Mutating a minibinder against a bacterial Fe-S metabolism associated domain-containing protein

Target sequence: MTIATFDDVEAEFEALDDWDDRYRLLIDLGRALPPMPEALKTDATRVRGCASQVWLHTRHDGDVLRFAADSDAAIVKGLVALVLMLADGRPAGAIDAAAIRARLDALGLAKHLSSNRTQGLASMVARIGDLAREAA

Starting binder sequence: MTESERLEEEYRALREEFMEDLADFKENGVPEEYYERNRRIRMRVLERFQREIDRIAREERRQ

The predicted pose of the binder on its target:
């Protein structure tokens, strides 16, 4: 199965038996994340509240928002990829931080992330919500 | 740089990321069973990663 959407990730997580396999999927998702241009990795795009370095940038593409994001940590980069699957290419009014949190929670990530990774994920989602409200 | 050498760099970075996670679990005082479960999962991920690197390195030597 080609992993192109969050629904694909949910299906794979359900089909996989072990969390080490799910971690492998996260690493692969992170590797597939388009690289963010170095010029966009600034203090302004830096996501606060993440123990690892995480950057997030948004732009208008017609009626939808596009997101570029990156991280220097492999699992975190996979988490970034998941967040982008839920937010990228949607109208600003359709991007809902609470809905994104609910979809991520359903994967069962919290039992397997350290406190600093859980807080970092929450910070990324909150930032997405803020950016969507500002763009609307 | 060969594919196996690039993967070795990724492996080292991933290992550091996991050691940070384990340190965070200790700092937050999680139950020992919870810590050990999460440590074992991470160690298995690293072991699989190392096996893949070894496989690729062997393939590279055959060329």
């Amino acid at each position: 199965m080609t992993i192109a959407t969050f629904d694909d990730v949910e299906a794979e997580f359900e089909a996989l038996d072990d969390w080490d396999d799910r971690y492998r999927l996260l690493i692969d998702l992170g590797r597939a994340l388009p690289p963010m241009p170095e010029a966009l990795k600034t203090d302004a795009t830096r996501v606060r509240g993440c123990a690892s370095q995480v950057w997030l940038h948004t732009r208008h593409d017609g009626d939808v928002l596009r997101f570029a994001a990156d991280s220097d940590a492999a699992i975190v980069k996979g988490l970034v990829a998941l967040v982008l699957m839920l937010a990228d290419g949607r109208p600003a009014g359709a991007i809902d931080a609470a809905a994104i949190r609910a979809r991520l929670d359903a994967l069962g990530l919290a039992k397997h992330l350290s406190s600093n990774r859980t807080q970092g994920l929450a910070s990324m989602v909150a930032r997405i919500g803020d950016l969507a409200r500002e763009a609307a | 740089m060969t594919e196996s050498e690039r993967l070795e760099e990724e492996y080292r970075a991933l290992r550091e990321e996991f050691m940070e996670d384990l340190a965070d679990f200790k700092e937050n005082g999680v139950p020992e069973e919870y810590y050990e479960r999460n440590r074992r999962i991470r160690m298995r991920v690293l072991e699989r990663f190392q096996r893949e690197i070894d496989r690729i390195a062997r393939e590279e030597r055959r060329q």

All structures and effects described here came from a prediction model, not from measurement, and may not reflect real binding.

Tyrosine in place of Leu7, with asparagine in place of both Asp24 and Arg42, on the binder: predicted binding fell far below that of the starting design, the first incumbent. Asp24 had hydrogen-bonded to the backbone of target Ser115 and Asn116, and Arg42 to target Tyr23 and the His112 backbone. The variant had no reliable pose, so the cause could not be traced.

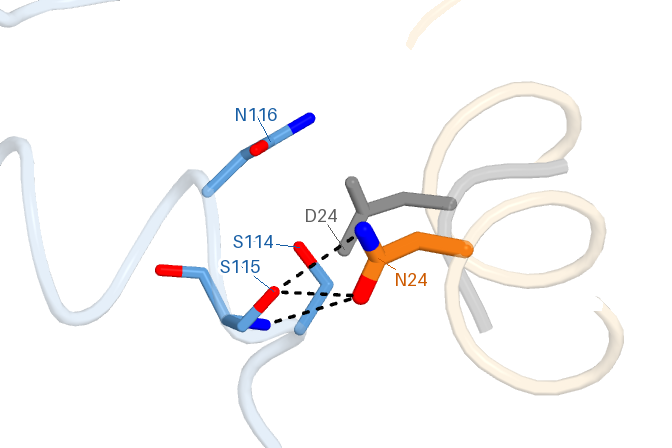
Asparagine in place of Asp24 beside target Ser114, Ser115 and Asn116, with the old side chain gray, the new one orange and target residues blue. Each close-up shows one of several predicted models, with close polar atoms joined by dashes; the text counts only contacts that most of the models share.

Introduced into the incumbent, tyrosine in place of Arg42 and lysine in place of Arg48 produced a predicted loss in binding. Lys48 kept the salt bridges to target Asp20 and Asp21. Tyr42 rested against target Tyr23 but made neither of the arginine's hydrogen bonds, which may have been the cost.

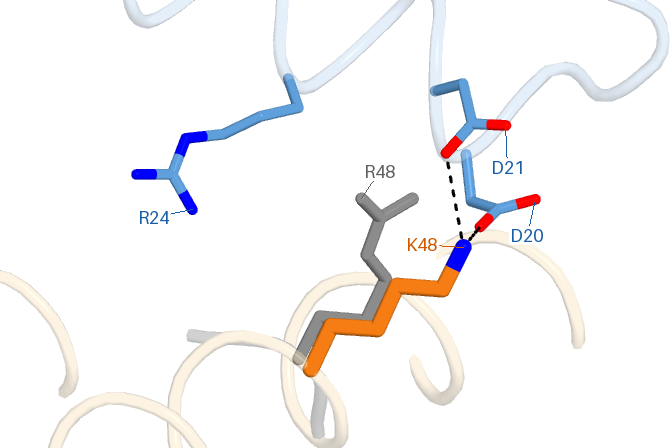
Lysine in place of Arg48, with target Asp20, Asp21 and Arg24.

The next variant had lysine in place of Leu14, isoleucine in place of Glu20, glutamine in place of Asp21 and leucine in place of Arg42, and its predicted affinity decreased sharply. No credible complex emerged. Binder Glu20 and Asp21 had both paired with target Arg117, while Leu14 had covered target Ile27 and Ile75. Removing both acids and putting a charge on a hydrophobic patch could each have hurt.

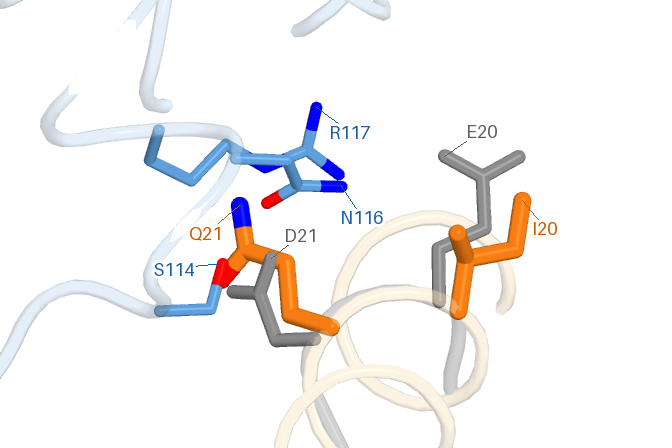
Glutamine in place of Asp21 and isoleucine in place of Glu20, overlaid on the earlier pose near target Ser114, Asn116 and Arg117.

Two changes were made to the binder's second helix: methionine in place of Asn38 and lysine in place of Arg48. The predicted outcome was an improvement, and this variant became the incumbent. Asn38 had only grazed the target, whereas the longer, nonpolar methionine lay against target His112, and binder Arg42 now also packed against Tyr23. Lys48 held the same salt bridges as arginine, without its close approach to the like-charged target Arg24. Either mutation could have helped.

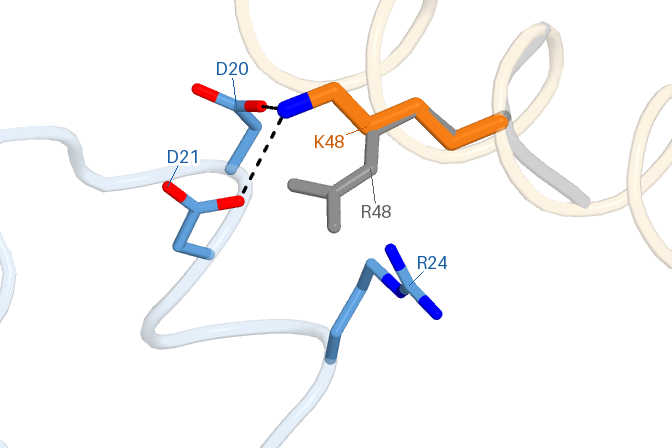
Lysine in place of Arg48 near target Asp20, Asp21 and Arg24.

Predicted affinity with arginine in place of Glu17 and methionine in place of Phe25: greatly reduced. Glu17, in the first helix, had hydrogen-bonded to the backbone of target Ala74, Ile75 and Val76. A carboxylate suits backbone NH groups, which arginine, itself a donor, cannot satisfy. Arg17 found no stable partner, and the binder docked differently, with Met25 against target His60.

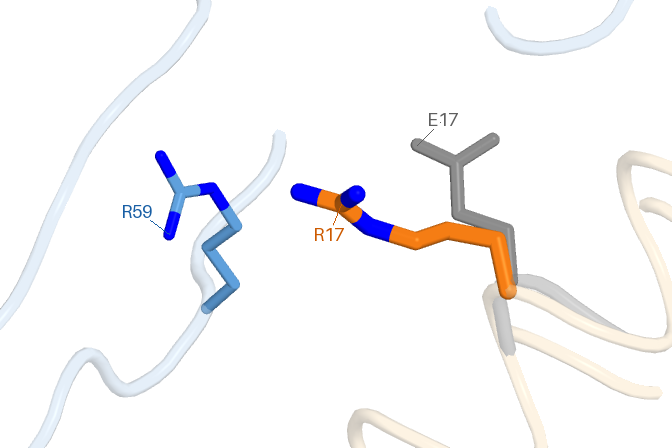
Arginine in place of Glu17, with the two binders overlaid near target Arg59.

Valine in place of Glu20, tyrosine in place of Phe25 and alanine in place of Arg37 on the binder: predicted binding went down. Tyr25 added hydrogen bonds to the backbone of target Leu113 and Ser114, but valine could not keep the salt bridge to target Arg117, and Ala37 made no lasting contact. Binder Glu17 also lost some contacts, so the new bonds apparently did not cover the losses.

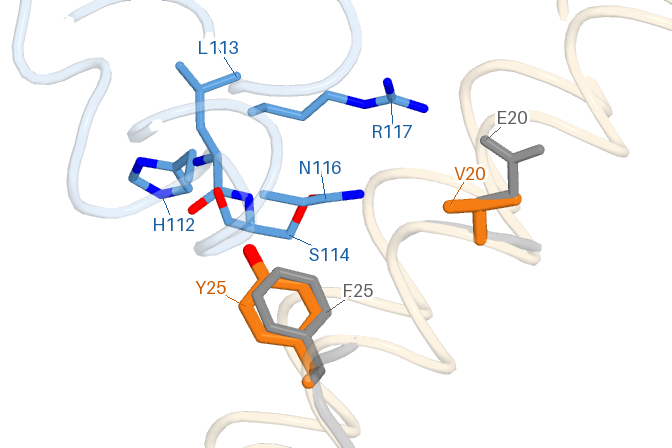
Tyrosine in place of Phe25 and valine in place of Glu20, with target His112, Leu113, Ser114, Asn116 and Arg117.

Introduced into the incumbent, arginine in place of Phe18, isoleucine in place of Asp24 and lysine in place of Tyr34 produced a large predicted loss, leaving no dependable pose. Phe18 had sat against target Tyr23 and Ile75, probably a poor home for a charge. Isoleucine also lacked the polar side chain that Asp24 had offered the target's backbone.

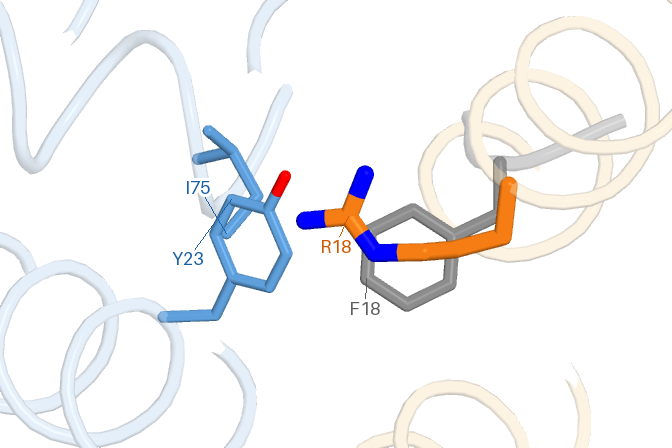
Arginine in place of Phe18, with target Tyr23 and Ile75.

For the variant with arginine in place of Leu7, glutamate in place of Asp24, glutamine in place of Met38 and tyrosine in place of Arg42, predicted affinity decreased. Glu24 added hydrogen bonds to target Ser114, Ser115 and Asn116, and Gln38 bonded to the target His112 backbone. However, Arg7 came near target Arg24 and Arg31, and Tyr42 again gave up the arginine's bonds. New hydrogen bonds did not guarantee a better design.

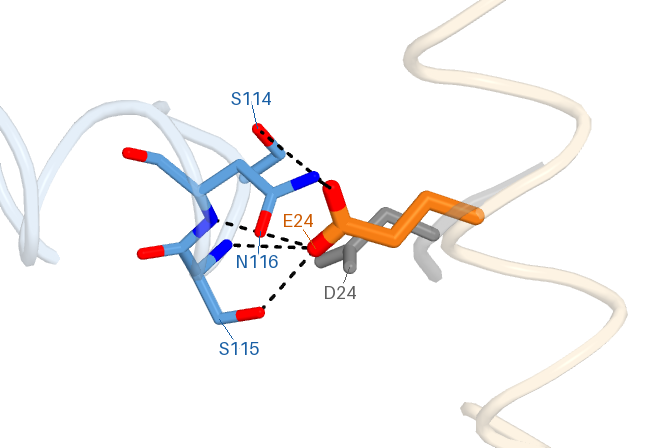
Glutamate in place of Asp24, with target Ser114, Ser115 and Asn116.

The binder next received alanine in place of Glu27, leucine in place of Asn28, glutamate in place of Arg37 and threonine in place of Val45. The predicted outcome was a steep decline. The pose changed, with Glu37 pairing with target Lys111 and Thr45 leaving target Asp20 to bond with His112. Only Val45 had been firmly in the interface, so making it polar may have mattered.

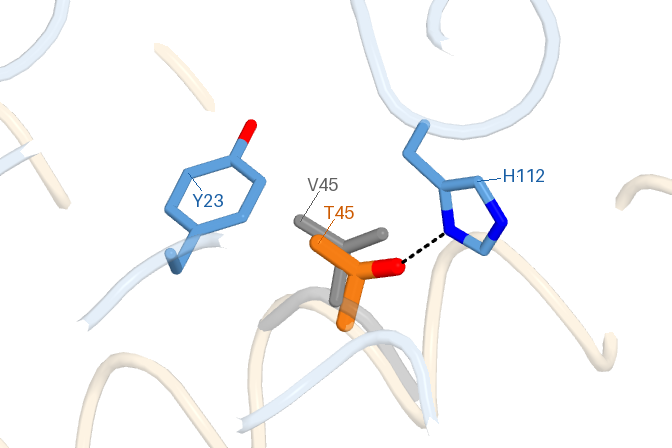
Threonine in place of Val45, with the two binders overlaid near target Tyr23 and His112.

Predicted affinity with histidine in place of Glu17 and tyrosine in place of Phe25: much reduced. Tyr25 made the same bonds as before. His17 still touched target Ala73 but lost the hydrogen bonds to the backbone of Ala74, Ile75 and Val76, again suggesting that the glutamate was an anchor.

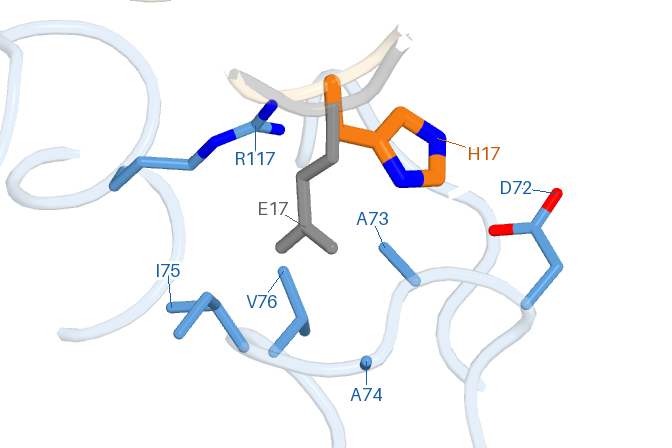
Histidine in place of Glu17, with target Asp72 through Val76 and Arg117.

Aspartate in place of Glu17, methionine in place of Phe25, tyrosine in place of Arg42 and phenylalanine in place of Lys48 on the binder: predicted binding dropped. Asp17 kept the charge but, one carbon shorter, paired with target Arg117 instead of the backbone around Ile75, and binder Glu20 lost its bridge to that arginine. Phe48 traded two salt bridges for packing against target Arg24. Side-chain reach seemed to matter along with charge.

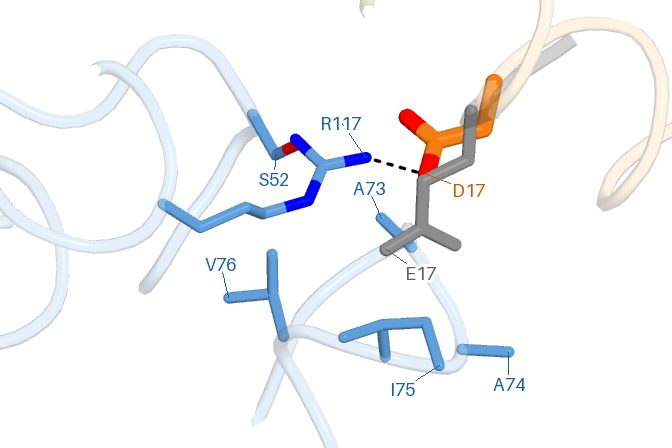
Aspartate in place of Glu17, with target Ser52, Ala73 through Val76 and Arg117.

Introduced into the incumbent, isoleucine in place of Leu7, methionine in place of Glu17 and phenylalanine in place of Val45 produced a heavy predicted loss. The binder could not be placed with confidence. Methionine lacked the anchoring carboxylate, and phenylalanine may have been too bulky where valine had fitted against target Asp20 and Tyr23.

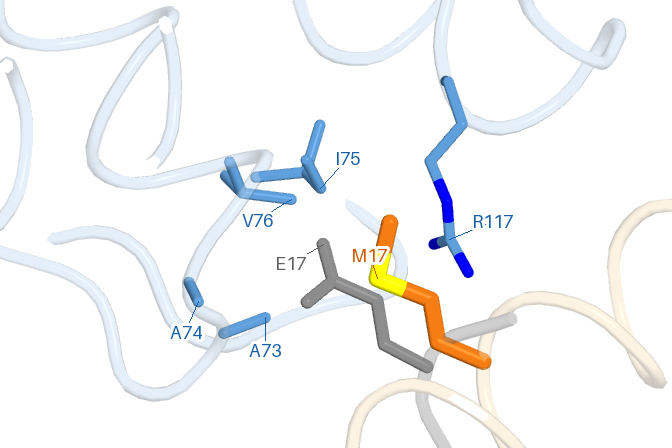
Methionine in place of Glu17, with target Ala73 through Val76 and Arg117.

With glutamate in place of Leu7 and tyrosine in place of Phe18, the variant's predicted affinity decreased greatly, and its pose was uncertain. Leu7 had only brushed target Arg31, so suspicion fell on burying a hydroxyl beside target Tyr23 and Ile75, although neither mutation was tested alone.

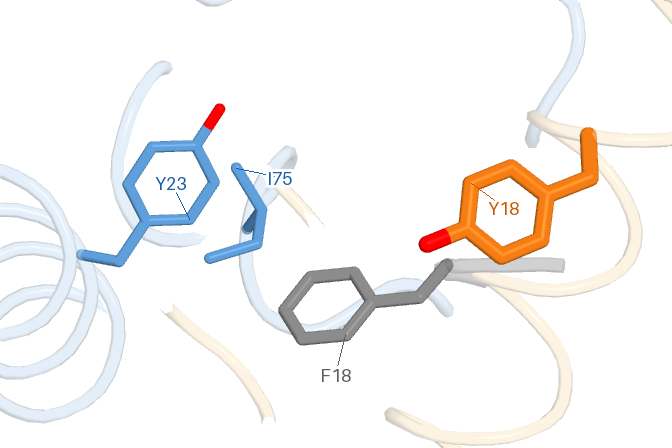
Tyrosine in place of Phe18, overlaid on the earlier pose beside target Tyr23 and Ile75.

Two hydrophobic swaps were made to the binder: isoleucine in place of Phe18 and tryptophan in place of Met38. The predicted outcome was a severe decline, with no convincing pose. Branched isoleucine may have fitted poorly against target Ile75, or tryptophan may have crowded target His112.

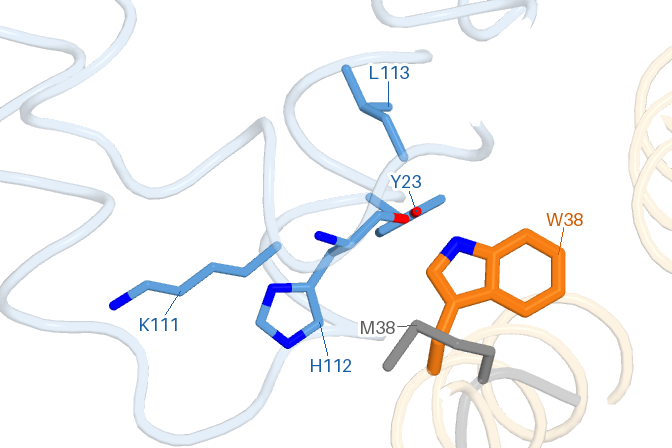
Tryptophan in place of Met38, overlaid on the earlier pose near target Tyr23, Lys111, His112 and Leu113.

Predicted affinity with tryptophan in place of both Leu14 and Tyr34, lysine in place of Phe18 and phenylalanine in place of Asp24: drastically reduced. Again no trustworthy complex formed. Lysine put a charge where Phe18 had covered target Ile75, and phenylalanine could not hydrogen-bond to target Ser115 and Asn116, both plausible causes.

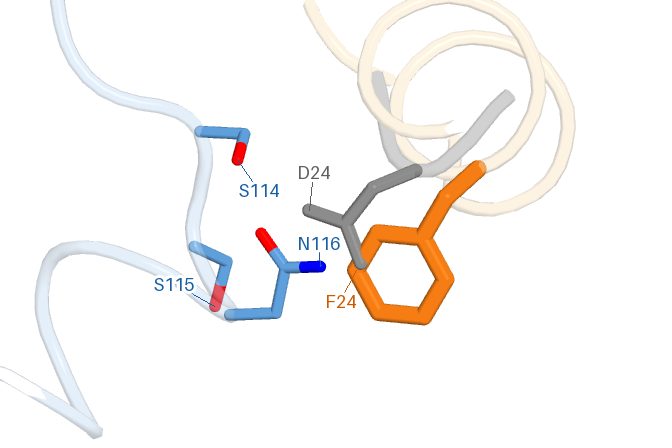
Phenylalanine in place of Asp24, overlaid on the earlier pose near target Ser114, Ser115 and Asn116.

Arginine in place of Leu7, lysine in place of Tyr34 and glutamate in place of Phe49 on the binder: predicted binding went up, and the variant became the incumbent. Phe49 had scarcely reached the target, but Glu49 formed salt bridges with target Arg24 and Arg31. That charge pairing was the likeliest benefit, since Lys34 lost the tyrosine's bond to the target Lys111 backbone and Arg7 lay against the like-charged Arg31.

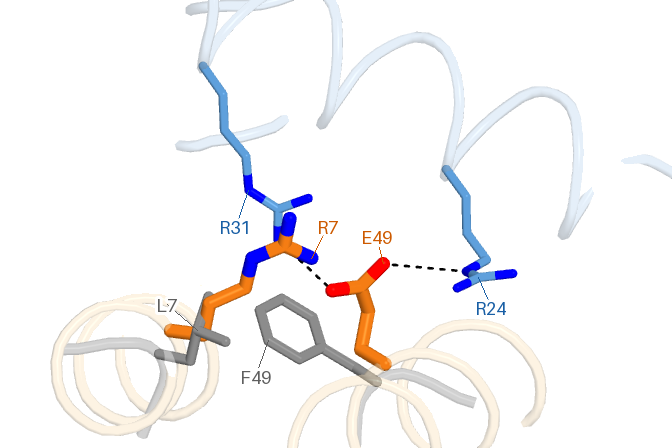
Glutamate in place of Phe49 and arginine in place of Leu7, with target Arg24 and Arg31.

Introduced into this incumbent, leucine in place of Phe18, asparagine in place of Asp24, glutamate in place of Arg37 and phenylalanine in place of Arg42 produced a predicted gain, and all four were carried forward. Leu18 kept the contact with target Ile75 and Phe42 packed against target Tyr23, while Glu37 remained peripheral. Asn24 preserved the backbone bonds, and both it and binder Asn28 gained hydrogen bonds to target Ser115. Binder Lys34 reached the Lys111 backbone. These gains apparently outweighed losing Arg42's hydrogen bonds and some Glu17 contacts, so neither was indispensable.

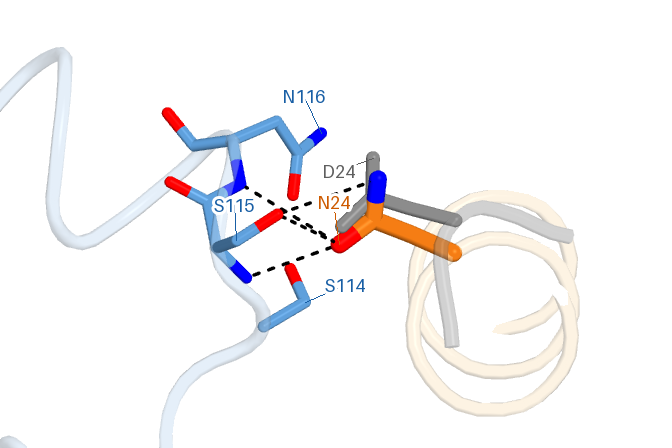
Asparagine in place of Asp24, with target Ser114, Ser115 and Asn116.

For the variant with glutamate in place of both Arg7 and Lys48, and leucine in place of Val45, predicted affinity decreased sharply. Glu7 lost touch with target Arg31, and Leu45 kept Tyr23 and Arg24 but left Asp20. The probable main cause was the charge reversal at position 48, which removed the salt bridges to target Asp20 and Asp21.

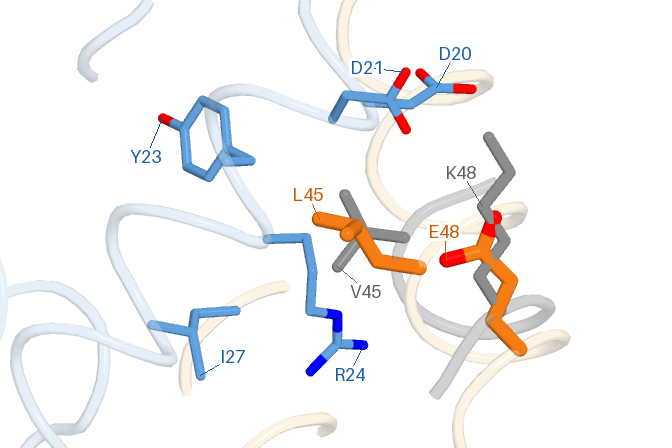
Leucine in place of Val45 and glutamate in place of Lys48, with target Asp20, Asp21, Tyr23, Arg24 and Ile27.

The best design was therefore the incumbent that had acquired Leu18, Asn24, Glu37 and Phe42 on top of Arg7, Lys34, Met38, Lys48 and Glu49. It had a confidently modelled interface and was predicted to bind far better than the starting design.

Final binder sequence: MTESERREEEYRALREELMEDLANFKENGVPEEKYEEMRRIFMRVLEKEQREIDRIAREERRQ

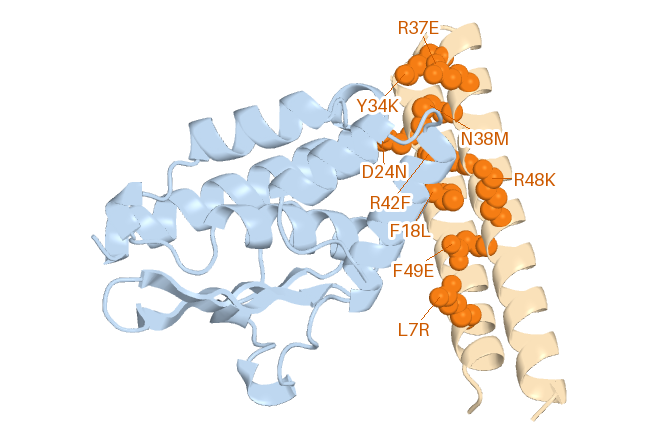
The final complex, with the target pale blue, the binder pale orange and side chains that differ from the start as orange spheres.

Because mutations always came in groups, the lessons for single positions remained inferences. On the first helix, the predictions favored glutamate at 17 for the backbone of target Ala74 and Ile75, leucine at 14 and leucine or phenylalanine at 18 over the hydrophobic patch around Ile75, and acids at 10 and 21 for target Arg31 and Arg117. Asparagine or aspartate at 24 and phenylalanine at 25 suited the target stretch from Leu113 to Asn116.

On the second helix, they favored methionine at 38 against target His112, phenylalanine or arginine at 42 and a compact valine at 45 against target Tyr23, positive charges at 44 and 48 for the acidic patch of target Asp20 and Asp21, and glutamate at 49 for target Arg24 and Arg31. They argued against replacing Glu17, even with aspartate, and against charge at 14 or 18, hydrophobic residues at 24, added bulk at 45 and loss of the positive charge at 48.